A histidine sits in a loop at the edge of this binding site, a ring that can offer a visitor either a surface to lean on or a hydrogen bond. Nearby, helices present alanines, valines, serines and a pair of glutamates. They belong to a DUF6171 family protein from Bacillaceae, and the binder is a 117-residue nanobody. Everything here, structures and outcomes alike, is a computer prediction of binding rather than a measurement.

The target: MTCRTCQQKKSFTVEEAAALVADQLALEPVLAEEETVSARLAICSACPSLTADHTCAHCGCFVVFRASLPDKRCPYPDGDRWQRL

The starting nanobody: EVQLVESGGGLVQPGGSLRLSCAASGGTSSDDDMGWFRQAPGKEREFVAAIIRRTGGPAYADSVKGRFTISADNSKNTAYLQMNSLKPEDTAVYYCAKENLGLFSDWGQGTLVTVSS

Numbering runs sequentially along each chain rather than following an antibody scheme. At the start, the nanobody's CDR3 lays L101 against the target's V14 and E15, L103 against its L41, H54 and V63, and F104 against its A42 and S45. In CDR2, I52 meets the target's S38 and R54 forms a salt bridge with its E34. Framework residues F37 and F47 cover the target's A42, while framework E44 pairs with its R81.

In each round, a script changes the best design so far, the incumbent, and the variant is compared with it.

Round 1 makes D33Y in CDR1 and F104I in CDR3, and the design ranks worse. D33 only grazes the target's S38, whereas F104 both rests on the helix and hydrogen-bonds through its backbone to the target's S45. The variant has no reliable placement, so neither change can be singled out.

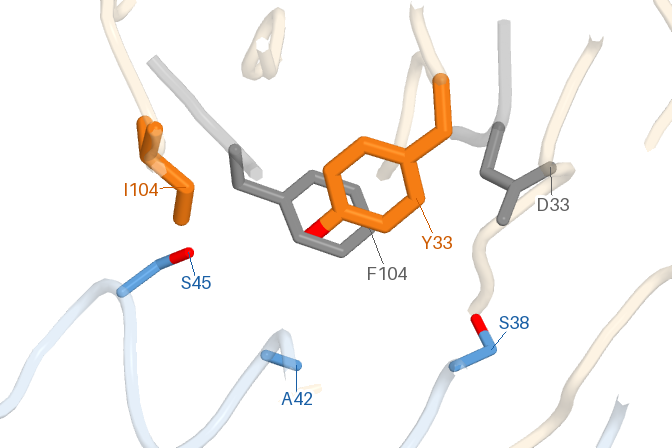
F104I and D33Y near the target's S38, A42 and S45, with old side chains in gray, new ones in orange and target residues in blue. These views use one predicted model apiece and draw its polar contacts as dashes; the discussion ignores those that don't recur across predictions.

Round 2 pairs R54S in CDR2 with F104T, and the modelled interaction gets weaker. Serine lacks the charge to pair with the target's E34, and threonine offers far less surface than a phenyl ring. Either loss could matter, and again the binding position is uncertain.

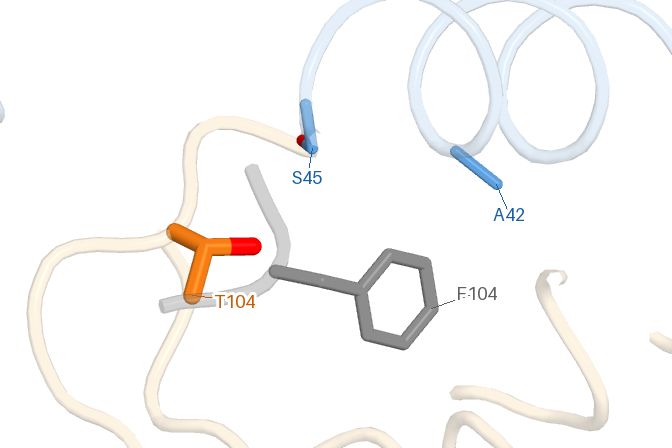
F104T beside the target's A42 and S45.

Round 3 tries I52V in CDR2 and L101G in CDR3. Predicted affinity is far higher, making this the incumbent. Residue 52 moves from the target's S38 to its E34 and E35, while G101 merely brushes the target's V14, A18 and V64. The binder's F104 gives up its packing on the target's S45, but F47 gains the target's I43, and framework D62 makes a backbone-to-backbone hydrogen bond with its R84. Trimming side chains may let the whole nanobody settle more closely, though the credit is shared.

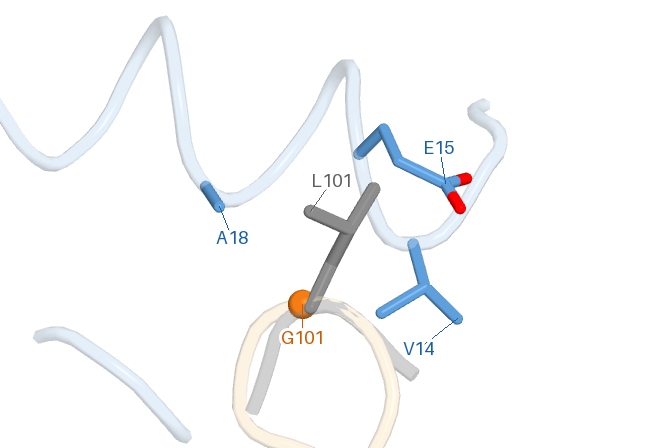
L101G with the target's V14, E15 and A18.

With F104V alone, round 4 ranks far worse. The ring that lay on the target's A42 is gone, and no dependable pose remains. Valine is hydrophobic too, so this position probably needs the reach and flat face of the ring.

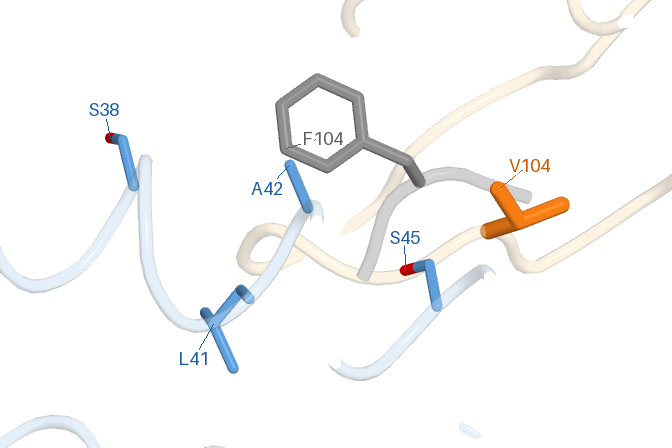
F104V near the target's S38, L41, A42 and S45.

Round 5 brings V52F and R54M to CDR2, and the modelled interaction gets much weaker. F52 lands on the target's S38 and A39 instead of its glutamates, and M54 finds no lasting partner to replace the salt bridge. CDR3 gains some packing, but the binder's D33 loses a hydrogen bond it has been making to the target's S38, and F47 leaves the target's A39. Added bulk and lost charge are both plausible causes.

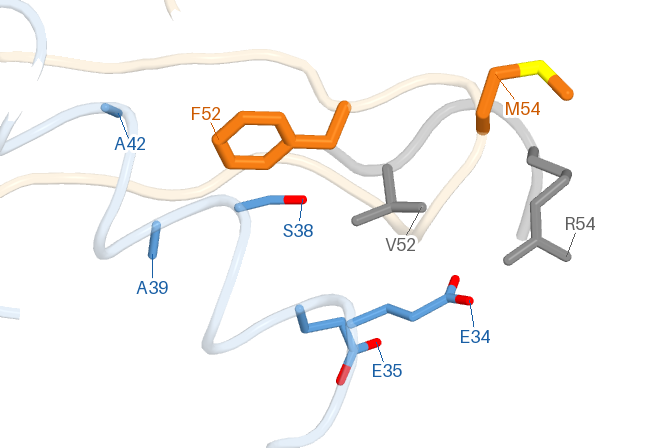
V52F and R54M among the target's E34, E35, S38, A39 and A42.

Round 6 rewrites CDR3 with G101I, G102V and F104H, for a far lower predicted affinity. Both glycines, which sit lightly near the target's V64, become stiff, branched residues, and the ring over its A42 becomes smaller and more polar. Without a trustworthy pose, these effects cannot be separated.

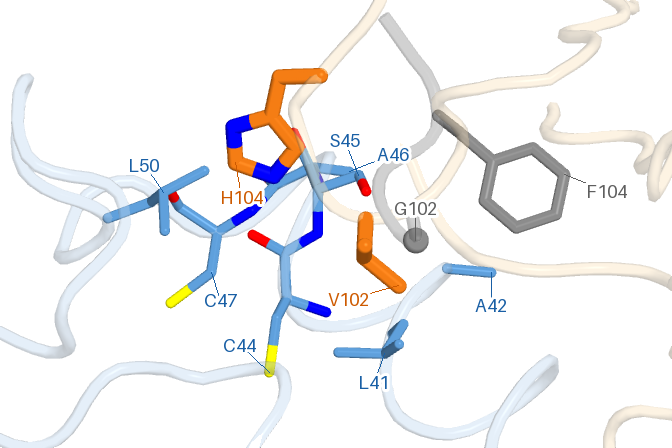
G102V and F104H laid onto the earlier design's pose, near the target's L41, A42, S45 and L50.

R54H and L103V come together in round 7, which ranks far worse. The binder's new histidine still reaches the target's E34, but with a hydrogen bond in place of the salt bridge. In CDR3, leucine rests on the target's H54, while the shorter valine only skims that residue and its neighbors. Both contacts appear to be diluted.

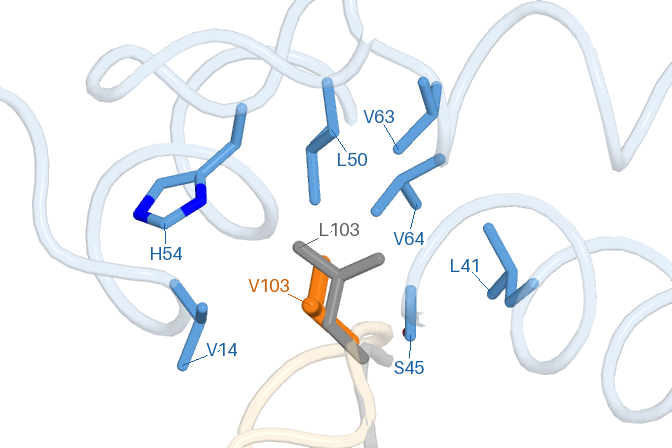
L103V facing the target's S45, L50, H54, V63 and V64.

Round 8 combines R54Y, T55I and F104N, and the modelled interaction weakens sharply. CDR2 gives up the charge facing the target's E34 and gains a greasy residue where T55 grazes that glutamate and E35. CDR3 trades its ring for a small amide. The variant cannot be placed with confidence, leaving the cause open.

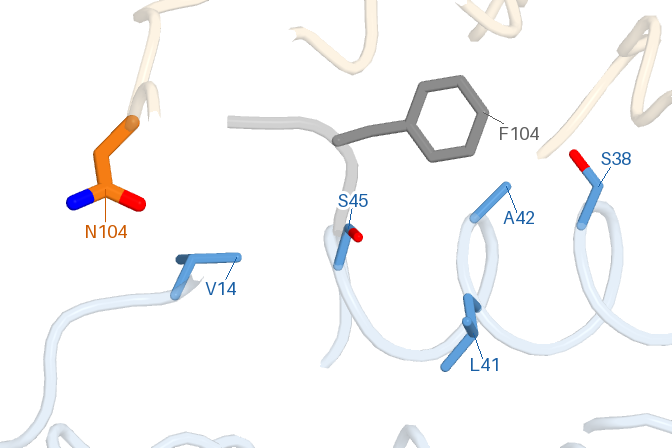
F104N laid onto the earlier design's pose, near the target's S38, L41, A42 and S45.

Round 9 makes just V52H, and predicted affinity is far lower. Valine nestles against the target's E34 and E35, but histidine holds no stable contact and the pose shifts. Despite extra CDR3 packing, the binder's D33 loses its hydrogen bond, and F37 and F47 lose the target's A42 and A39 respectively. Together with round 5, this suggests that a ring fits poorly at position 52.

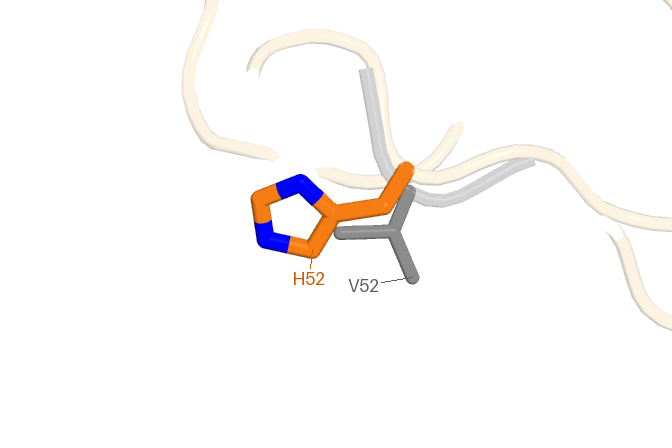
V52H with the old binder laid onto the new pose, where no target residue is close enough to be drawn.

Round 10 introduces G102L in CDR3. The design ranks better and becomes the incumbent. Where glycine hardly meets the target's L41 and V64, leucine reaches its V14, A17, A18 and H54. The binder's L103 also picks up the target's L50, and F104 its L41. The likely gain comes from covering a largely nonpolar patch that glycine leaves open.

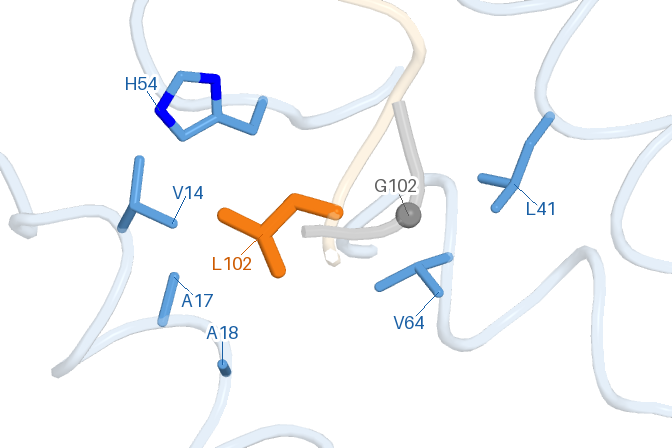
G102L among the target's V14, A17, A18, L41, H54 and V64.

In round 11, D33Y, E99S and F104Y make the modelled interaction stronger, and all three are kept. Y33 trades aspartate's hydrogen bond to the target's S38 for one to its E34, and lies along its E34, V37, S38 and L41. Y104 preserves the ring contacts and backbone bond, adding packing on the target's S45 and a hydrogen bond to its S38 backbone. In CDR3, S99 gives up glutamate's contact with the target's L41; the binder's L103 and W107 also lose some packing.

No single change is isolated, but tyrosine's mix of ring and hydroxyl seems suited to this partly polar helix. D33Y also featured in round 1, which hints that the trouble there was F104I, although the background differs.

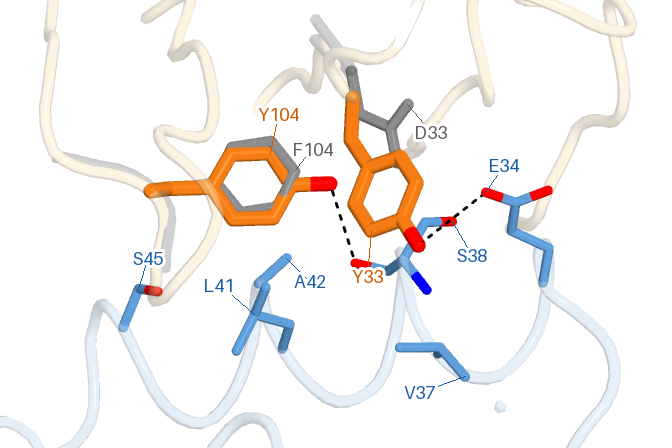
F104Y and D33Y along the target's E34, V37, S38, L41, A42 and S45.

Round 12 tests Y33S with G57N in CDR2, and predicted affinity is lower. Serine hydrogen-bonds to the target's S38 but cannot cover the helix as tyrosine does. N57 makes fuller contact with the target's E35 than glycine, while the binder's A50 and Y104 lose packing on the target's S38 and S45 respectively. The missing ring is a reasonable suspect.

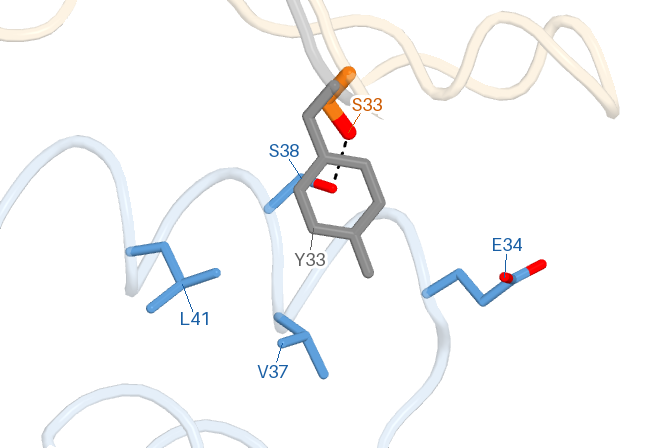
Y33S beside the target's E34, V37, S38 and L41.

A50R, in CDR2, is the sole change of round 13, and it ranks far worse. Alanine sits against the target's S38. Arginine turns up in a different pose, touching the target's A19 and forming a salt bridge with its D23. Presumably the original arrangement has no room for it, and the new salt bridge does not compensate.

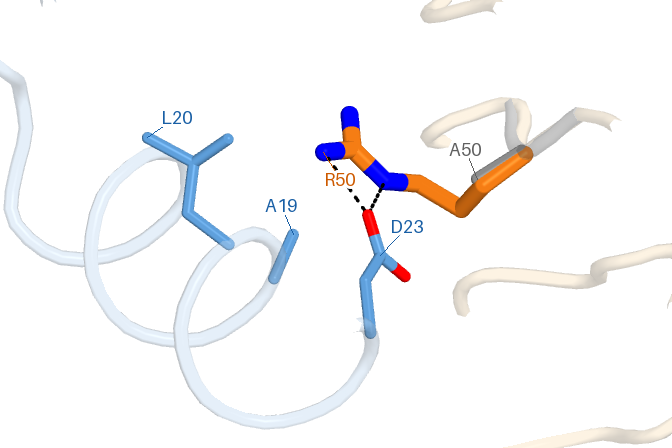
A50R with the old binder laid onto the new pose, near the target's A19, L20 and D23.

Round 14 makes T55R and L102R, and the modelled interaction is much weaker. T55 has only a glancing contact with the target's E35, but L102 covers the patch around its A17 and A18, where a charge would probably be costly to bury. No convincing pose emerges to confirm this.

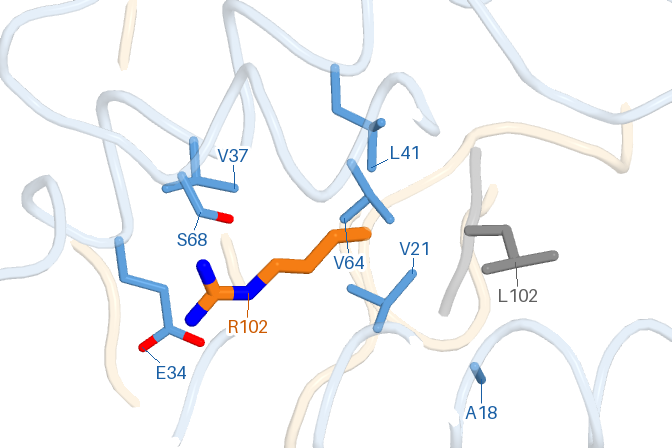
L102R laid onto the earlier design's pose, near the target's A18, V21, L41 and V64.

For round 15, R53W, L102Q and Y104F yield a far lower predicted affinity. CDR2 position 53 has no consistent target contact either way. Q102 makes only faint contact where leucine packs firmly, and F104 lacks the hydrogen bond to the target's S38 backbone. The binder's Y33 also slips off the target's V37 and L41, so the damage looks distributed.

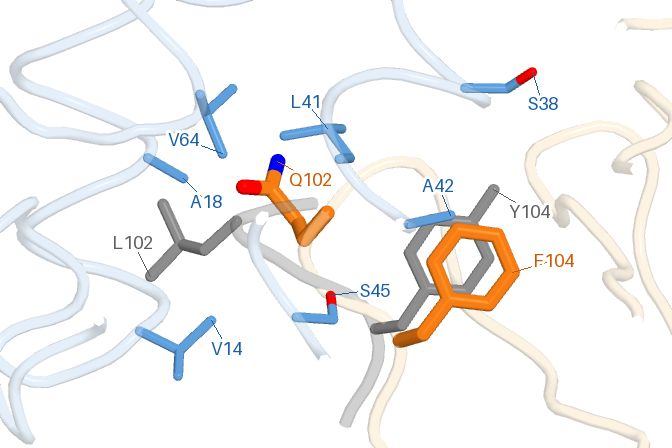
L102Q and Y104F with the target's V14, A18, S38, L41, A42, S45 and V64.

Round 16 makes L102T and L103I. The design ranks better and takes over as incumbent. T102 keeps the target's A17, A18 and H54, swaps its V14 for V64, and adds a hydrogen bond to that histidine. I103 touches the target's L50 as well as its H54. Threonine's methyl and hydroxyl seem to match a nonpolar patch with a polar edge, though both changes may contribute.

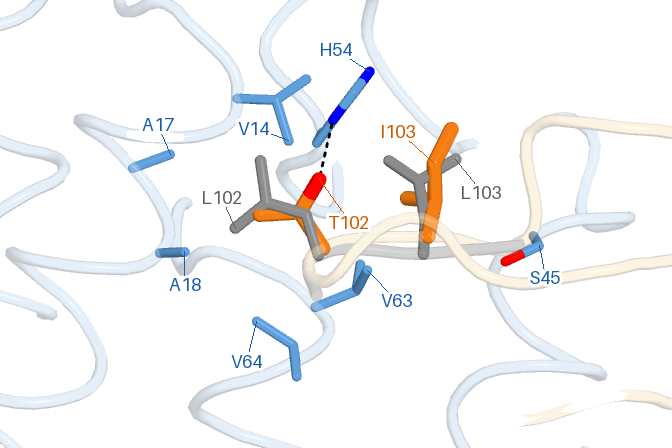
L102T and L103I near the target's A17, A18, H54, V63 and V64.

Round 17 applies I103L, and the modelled interaction gets weaker. Leucine actually touches more, adding the target's S45 and V63 to its L50 and H54. However, the binder's T102 loses the target's A17 and A18, and Y33 loses its L41. In this setting, isoleucine apparently helps other side chains sit well, which matters more than its own reach.

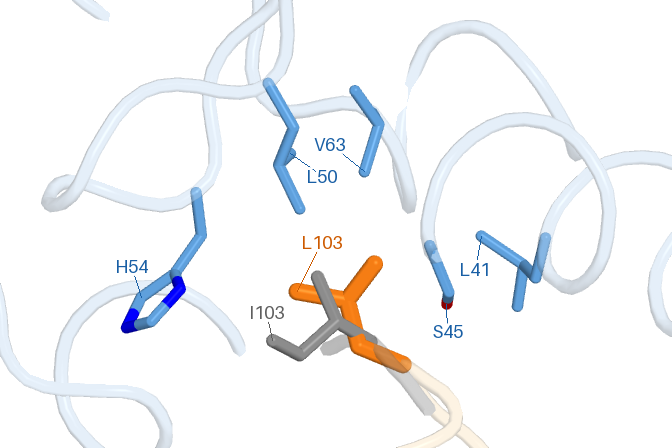
I103L among the target's L41, S45, L50, H54 and V63.

Round 18 combines Y33R and T102S, and predicted affinity is far lower. Arginine could in principle pair with the target's E34, but it replaces the ring lying along the helix. Serine keeps a hydroxyl while dropping threonine's methyl. With no reliable pose, neither can be blamed alone.

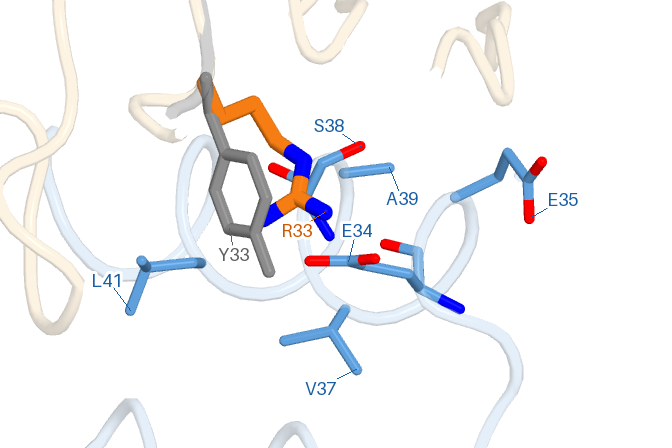
Y33R laid onto the earlier design's pose, near the target's E34, E35, V37, S38 and L41.

The best design is the one from round 16. It ranks far better than the start, has a confidently predicted interface, and carries D33Y, I52V, E99S, L101G, G102T, L103I and F104Y.

Its sequence: EVQLVESGGGLVQPGGSLRLSCAASGGTSSDDYMGWFRQAPGKEREFVAAIVRRTGGPAYADSVKGRFTISADNSKNTAYLQMNSLKPEDTAVYYCAKSNGTIYSDWGQGTLVTVSS

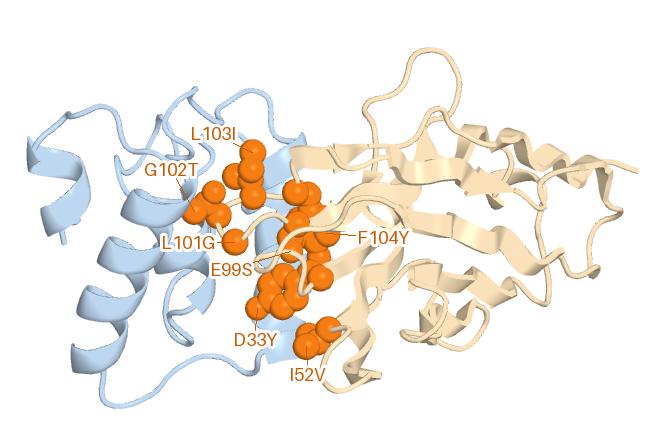
The final complex, with the target in pale blue, the binder in pale orange and side chains that differ from the start as orange spheres.

For this target, the predictions favor rings along the helix running from its E34 to A46. Binder position 104 is best served by a six-membered ring, with tyrosine adding a hydrogen bond, and a tyrosine at 33 covers the stretch around the target's S38. Framework F37 and F47 lie on the same helix, while E44, D62 and K65 hold the target's tail at R81, R84 and L85; none of these five is ever varied.

In CDR2, the predictions favor compact side chains, alanine at 50 and valine at 52, with an arginine at 54 facing the target's E34. In CDR3, they favor glycine at 101, threonine at 102 to pack and hydrogen-bond at the target's H54, and isoleucine beside it at 103.

The clearest things to avoid are arginine at binder position 50, a ring at 52 and a small aliphatic residue at 104. Removing the charge at 54, or placing a long polar side chain at 102, also accompanies lower predicted affinity, although always alongside other changes.